# Nanobody design against a Lokiarchaeota gelsolin-like protein

The target is a gelsolin-like domain-containing protein from a Candidatus Lokiarchaeota archaeon, and the sequence shown may be just one domain of it. The site is a helical surface and the strands beside it. The binder, a 126-residue nanobody, reaches it through CDR2 and CDR3.

Target: MEAELKDYAVYKLDSESEEFEELHTEGKLLTNFLNSDSVLIFLDQLSKVLWLWHGANTTPRLKFIAARKSPNLRDRVAIDYKISAIDENREPERFKLLVGLK

Starting nanobody: EVQLVESGGGLVQPGGSLRLSCAASGRISSDYVMAWFRQAPGQEREFVAGIVLFIGLPLYADSVRGRFTNSRDNSKNTLYLQMNSLRAEDTAVYYCAALSADIDIFTARIGDIPYWGQGTLVTVSS

Folding the sequences together gives this model.
């Protein structure tokens, strides 16, 4: 089901500030934000999940920072959502449907 | 008041395997990281692997990724490190550590980490 794409937010971890920043998704394919060098959070309103997505080239430290900061983001934008860590090229089907990956 | 006790070290040939255990006594909050560090003779103690407990996220140093697997048994409060394809450069004393995730495990000094085990020696030699 792709009915919930409009109620969807994407956040990118900025490596210098070590904070998640909301991306502007209007008029863009969500797969365009997937970048092997980035850690992203995708808000999935249908599943009540924040998907913490790790690009394949991200360092263990960047993944650690993202994990540490993700509860604060959840509490601001998606209270009570589950935070689920996923890796590039190992995404679950729920995530693939959300963003339009095949 | 967390106490950590490592076990499972020993002598093994190159290409062999060992499994290390870190038994924790006391309460470890879910906002903690449990980790393995190692120190070879004449070298600084270095991060090997860890688990961010609340999300179950394993982290690995590049030198061990693909060869070592970090896991946790919640019912026994025990951290494991399965070491496969061992090499001579893996020879070191391996230490278990526990720390709040508020401490950056990758930049923290050894003195900033509040809980250490006594270490277990791994020797990889023919």
């Amino acid at each position: 089901m792709e009915a919930e794409l409009k109620d969807y937010a994407v956040y990118k971890l900025d490596s210098e500030s070590e904070e998640f920043e909301e991306l502007h998704t209007e008029g863009k394919l969500l797969t365009n934000f997937l970048n092997s060098d980035s850690v992203l959070i995708f808000l999935d309103q249908l599943s009540k999940v924040l998907w913490l997505w790790h690009g394949a080239n991200t360092t263990p430290r960047l993944k650690f920072i993202a994990a540490r900061k993700s509860p604060n983001l959840r509490d601001r934008v998606a209270i009570d959502y589950k935070i689920s860590a996923i890796d590039e090229n190992r995404e679950p089907e729920r995530f693939k449907l959300l963003v339009g990956l095949k | 008041e967390v106490q950590l006790v490592e076990s499972g070290g020993g002598l093994v040939q190159p290409g062999g395997s060992l499994r290390l255990s870190c038994a924790a006594s006391g309460r470890i909050s879910s906002d903690y990281v449990m980790a393995w560090f190692r120190q070879a003779p004449g070298q600084e103690r270095e991060f090997v692997a860890g688990i961010v407990l609340f999300i179950g996220l394993p982290l690995y140093a590049d030198s061990v990724r693909g060869r070592f697997t970090n896991s946790r048994d919640n019912s026994k409060n025990t951290l494991y490190l399965q070491m496969n394809s061992l090499r001579a450069e893996d020879t070191a004393v391996y230490y278990c550590a526990a720390l709040s995730a508020d401490i950056d495990i990758f930049t923290a000094r050894i003195g900033d980490i509040p809980y250490w085990g006594q270490g277990t020696l791994v020797t990889v030699s023919s």

Numbering is sequential along each chain. All structures and binding outcomes here are computed, not measured. Each step makes replacements in the nanobody and is compared with the incumbent, the best design so far.

## Around the target's F64

Step 1 makes A101→F in CDR3, where alanine only grazes the target's F64 and R68. The variant is predicted to bind much more tightly and becomes the incumbent. The new ring lies against both residues, probably covering surface that a methyl group can hardly reach.

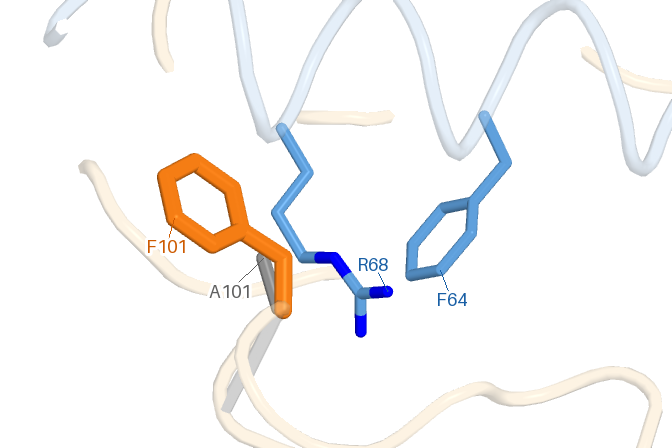
A101→F beside the target's F64 and R68, with the old side chain gray, the new one orange and target residues blue. Here and below, any dashes link polar atoms that lie close in one sampled model; the text goes by what most predictions agree on, which may be fewer bonds.

Step 2 combines F54→W/F106→H. Binder F54 rests on the target's A67, P71 and I83, and F106 on its P60, R61 and F64. Predicted binding is greatly reduced, and the pair is dropped. No reliable complex emerges, so excess bulk at 54 and polarity at 106 are both possible causes.

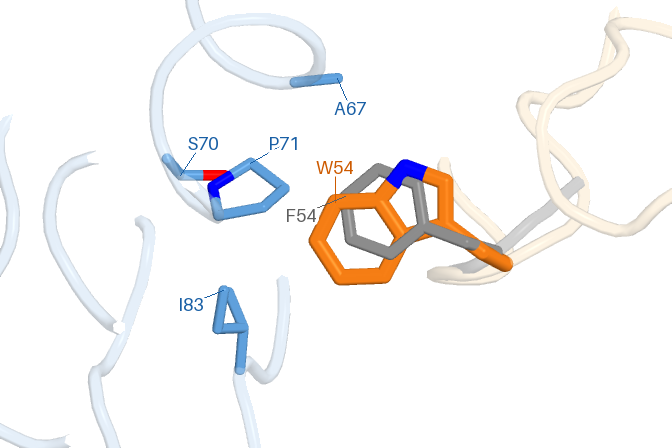
F54→W near the target's A67, S70, P71 and I83.

Step 3 tries F101→I/I110→V. F101 sits against the target's F64 and R68, while I110 has no lasting contact. Predicted binding is essentially unchanged, so the incumbent stays. Isoleucine reaches the same residues, suggesting that 101 needs hydrophobic bulk but not necessarily a ring.

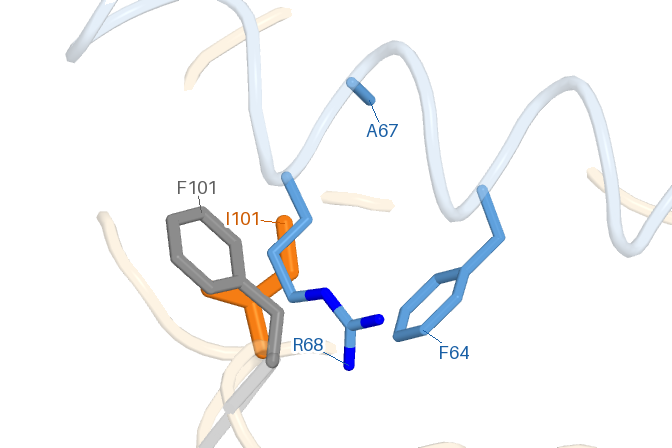
F101→I with the target's F64, A67 and R68.

Step 4 introduces L57→Q/F106→G. L57 lies on the target's H54 and K63, and F106 on its P60, R61 and F64. This variant is predicted to bind far worse and is discarded. Its placement is uncertain, plausibly because two hydrophobic contacts are removed at once.

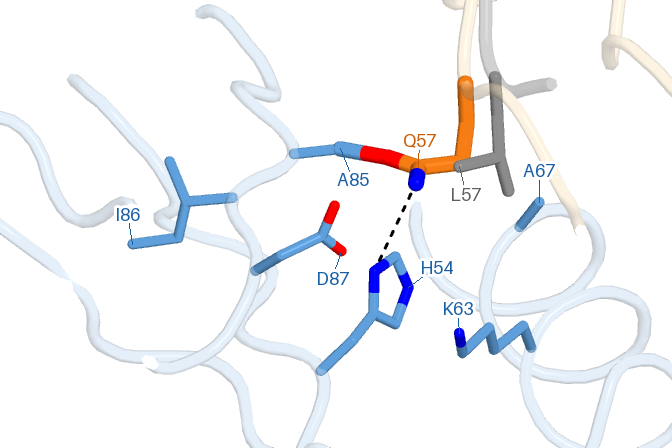
L57→Q among the target's H54, K63, A67, A85, I86 and D87.

## CDR3 and the P60–R61 patch

Step 5 makes L99→F at a position with no stable target contact. The replacement is predicted to be harmful and is not kept. F99 also stays off the target, and binder V52 gains contact with the target's F64. The contacts do not explain the decline.

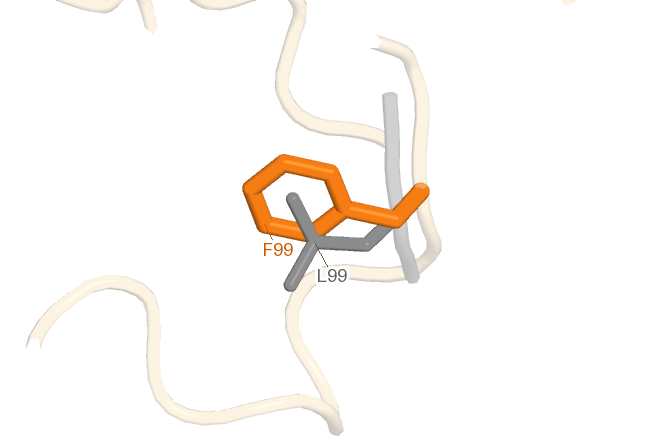
L99→F, with no target residue near enough to draw.

Step 6 pairs I103→L/F106→Y. I103 brushes the target's F64 and R68, and F106 covers its P60, R61 and F64. The pair is expected to reduce affinity sharply and is set aside. Y106 keeps the same partners, but L103 grazes only F64, and binder L59 leaves the target's P60. The added hydroxyl may fit poorly, or the leucine may reshape the loop.

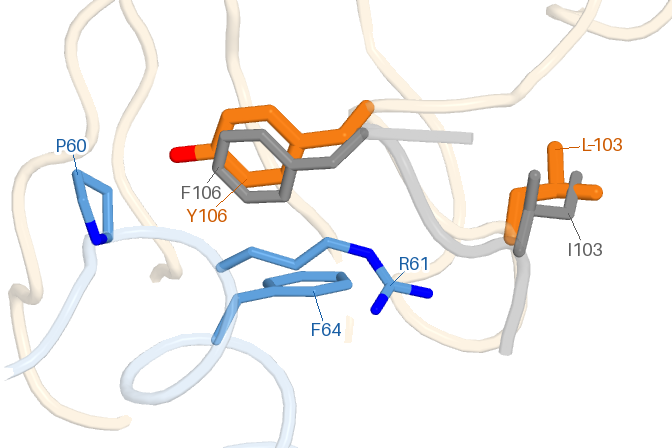
F106→Y and I103→L beside the target's P60, R61 and F64.

Step 7 makes R109→K, where arginine has no persistent target contact. The swap is predicted to be harmless but no gain, leaving the incumbent in place. Lysine keeps the charge and likewise stays off the interface.

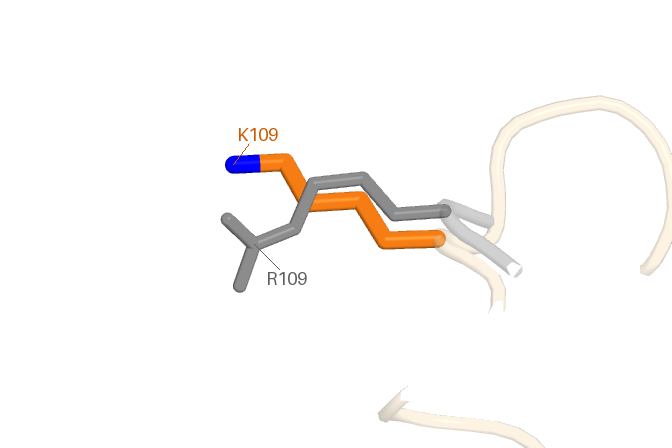
R109→K, with no target residue within drawing range.

Step 8 tests L59→D in CDR2, where leucine rests on the target's P60 and F64. The variant is predicted to bind much more weakly and is dropped. D59 forms a salt bridge with the target's R61, and binder D31 another with its R74, but the nanobody shifts. Binder I55, L57 and F101 lose the target's I83, H54 and F64, respectively. The new charge pairs apparently cannot repay the lost packing.

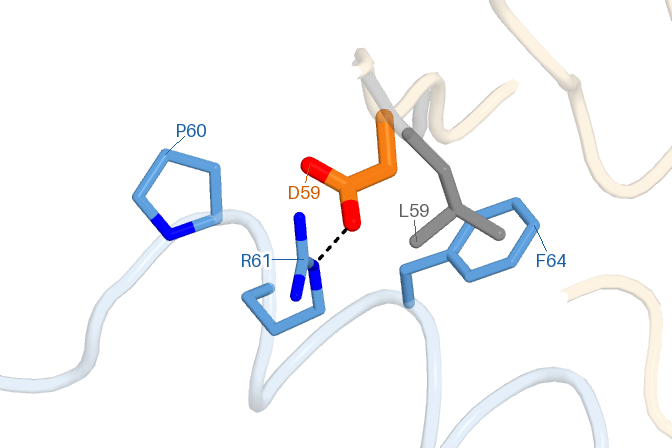
L59→D near the target's P60, R61 and F64, with the old binder laid onto the new pose.

Step 9 joins L99→F/I105→P. L99 has no regular target contact, while I105 touches the target's F64. Predicted binding is improved, and this becomes the incumbent. P105 still meets F64, which gains contact with binder V52 and loses it with F106, while binder L59 leaves the target's P60. Since L99→F alone was unfavorable, proline is the likely source of the gain, perhaps by stiffening CDR3.

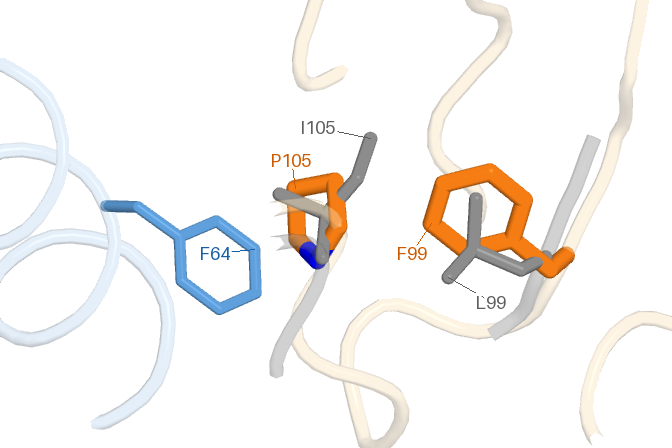
I105→P and L99→F, with the target's F64.

## CDR2 along the helix and strands

Step 10 makes I55→W, where isoleucine contacts the target's strand residue I83. The replacement is predicted to be very harmful and is not kept. The complex cannot be placed with confidence, and the indole may simply be too large for the space between helix and strand.

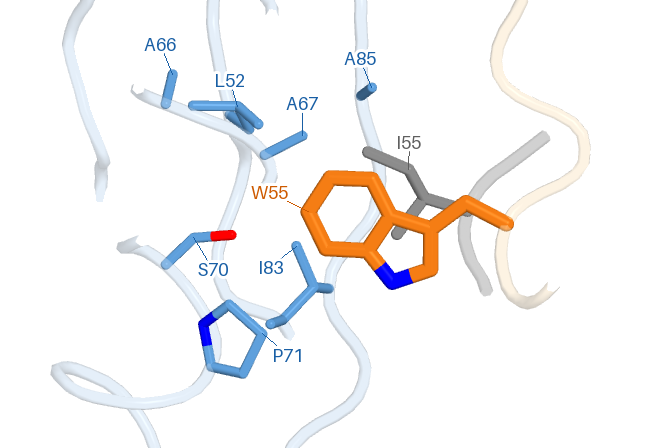
I55→W amid the target's L52, A66, A67, S70, P71, I83 and A85.

Step 11 combines L57→D/P105→L. L57 touches the target's H54 and K63, and P105 its F64. Predicted binding falls steeply, so the incumbent holds. No dependable pose results. Putting a charge on a packing surface and freeing the loop backbone could each contribute.

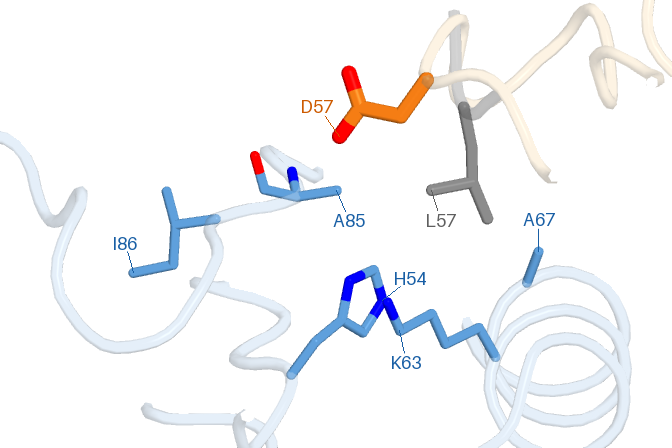
L57→D near the target's H54, K63, A67, A85 and I86.

Step 12 tries L59→V/F106→L. L59 meets the target's F64, and F106 its P60 and R61. The variant is predicted to bind far worse and is discarded. V59 touches P60, K63 and F64, and L106 keeps both partners. However, binder D104 loses its salt bridge to the target's R61, and F101 and L57 lose packing. The smaller side chains seem to rearrange the interface at the expense of useful contacts.

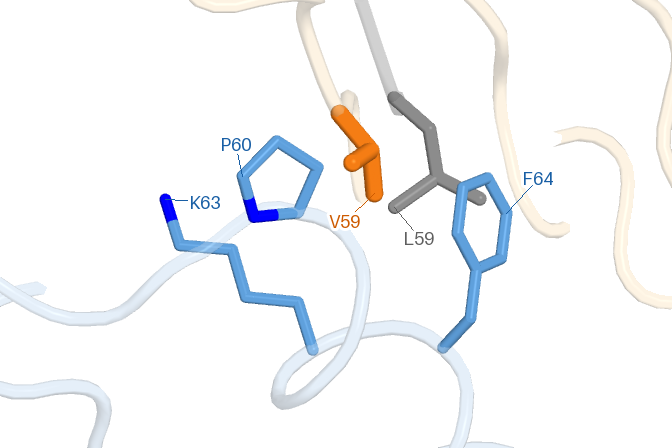
L59→V with the target's P60, K63 and F64.

Step 13 makes F54→V, replacing a ring that spans the target's A67, P71 and I83. This is expected to reduce affinity and is not adopted. Valine reaches only P71, so it is probably too short for the patch, despite contacts gained elsewhere.

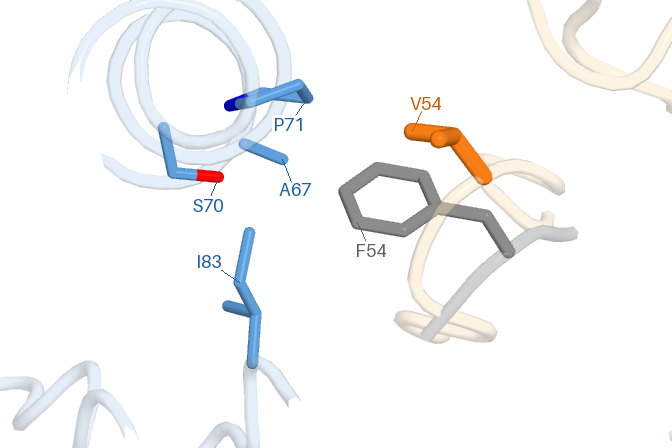
F54→V beside the target's A67, S70, P71 and I83.

## Both loops on the helical face

Step 14 introduces I55→T/D104→N. I55 leans on the target's I83, while D104 touches its F64 and forms a salt bridge with its R61. The variant is predicted to bind much more weakly and is dropped. It has no trustworthy pose. Either the lost charge or the more polar residue at 55 could be responsible.

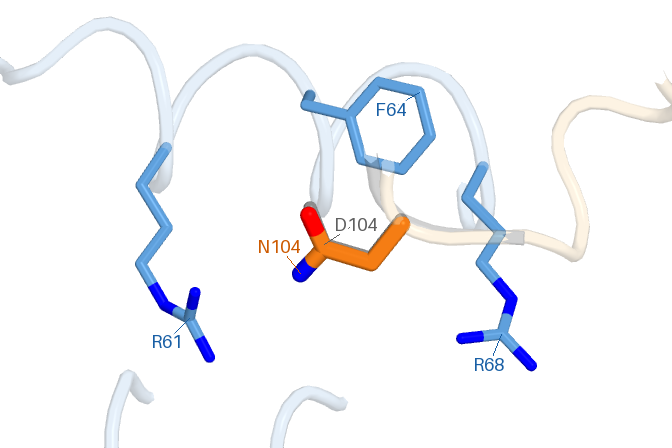
D104→N near the target's R61, F64 and R68.

Step 15 makes F54→Y/F101→Y. F54 lies on the target's A67, P71 and I83, and F101 on its F64 and R68. The pair is predicted to bind better and becomes the incumbent. Both rings keep their partners, and Y54 adds a hydrogen bond to the backbone of A67. That bond is a plausible reason, though neither replacement is tested alone.

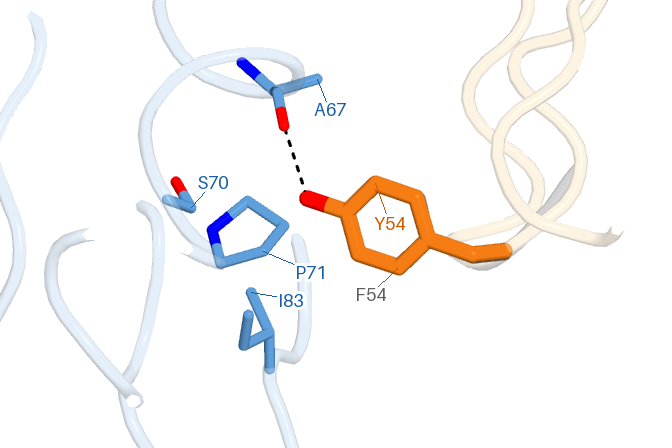
F54→Y with the target's A67, S70, P71 and I83.

Step 16 tests Y54→E, where tyrosine hydrogen-bonds to the target's A67 backbone and rests on A67, P71 and I83. Predicted binding is greatly reduced, and tyrosine stays. Glutamate keeps only P71 and forms a salt bridge with the target's R74, but sits close to its negatively charged D75. Repulsion and lost packing probably outweigh the bridge.

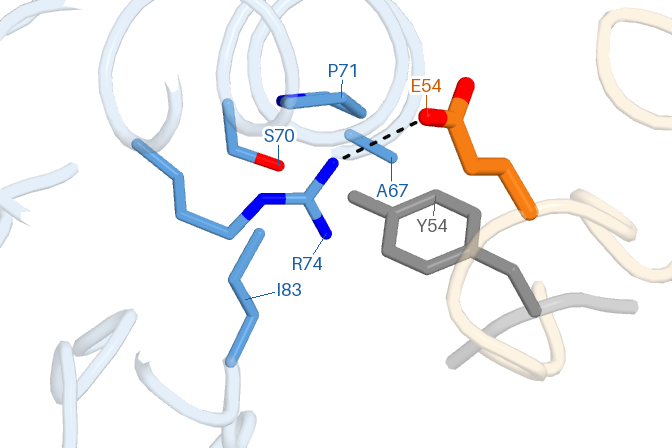
Y54→E among the target's A67, S70, P71, R74 and I83.

Step 17 makes F106→L alone, at the ring covering the target's P60 and R61. The variant is predicted to bind far more weakly and is not kept. Leucine touches only R61, suggesting that hydrophobicity without the broad, flat ring is insufficient. This replacement may also explain much of step 12.

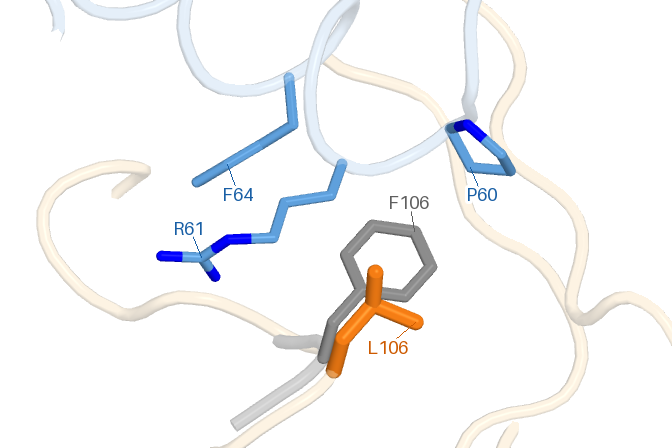
F106→L beside the target's P60, R61 and F64.

Step 18 pairs D102→R/F106→T. D102 makes a backbone hydrogen bond with the target's R68, and F106 lies on its P60 and R61. The pair is expected to reduce affinity severely and is discarded. No convincing pose is found. Arginine may be repelled by R68, but losing the ring could be enough by itself.

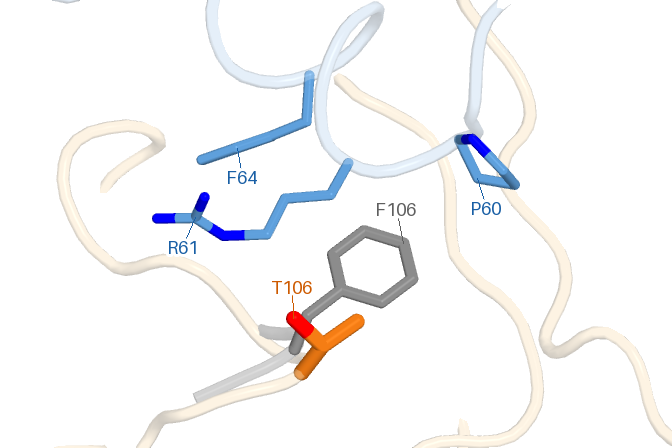
F106→T near the target's P60, R61 and F64, with the variant laid onto the earlier design's pose.

## The resulting interface

The best design comes from step 15 and carries F54→Y/L99→F/A101→Y/I105→P relative to the start. It is predicted to bind far more tightly than the starting nanobody, with a confidently modelled interface.

Final nanobody: EVQLVESGGGLVQPGGSLRLSCAASGRISSDYVMAWFRQAPGQEREFVAGIVLYIGLPLYADSVRGRFTNSRDNSKNTLYLQMNSLRAEDTAVYYCAAFSYDIDPFTARIGDIPYWGQGTLVTVSS

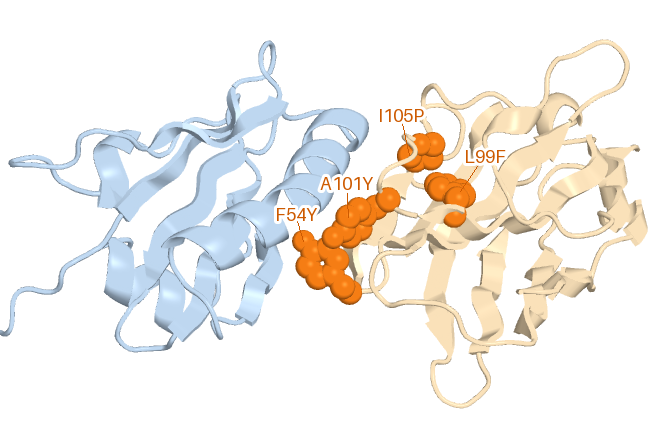
The whole final complex, with the target pale blue, the binder pale orange and side chains that differ from the start as orange spheres.

## What the target wants

The predictions favor surrounding the target's F64 with nonpolar surface, supplied by binder V52, L59, Y101 and P105. Position 101 does well with a sizeable side chain, aromatic or aliphatic, that also reaches the target's R68. Proline appears useful at 105.

Binder position 54 favors a ring across the target's A67, P71 and I83, with tyrosine adding a hydrogen bond. At 106, phenylalanine is preferred over the target's P60 and R61. Every variant changing it fares far worse, although only leucine is tested alone. Binder I55 and L57 are best left aliphatic, against the target's I83 and A85 and its K63, respectively. The favored design also keeps binder D104 paired with the target's R61, and D102 bonded to its R68, though neither is varied alone.

The predictions argue against shrinking the rings at binder 54 and 106, placing tryptophan at 55, and trading packing at 54 or 59 for an acidic side chain, even one that gains a salt bridge.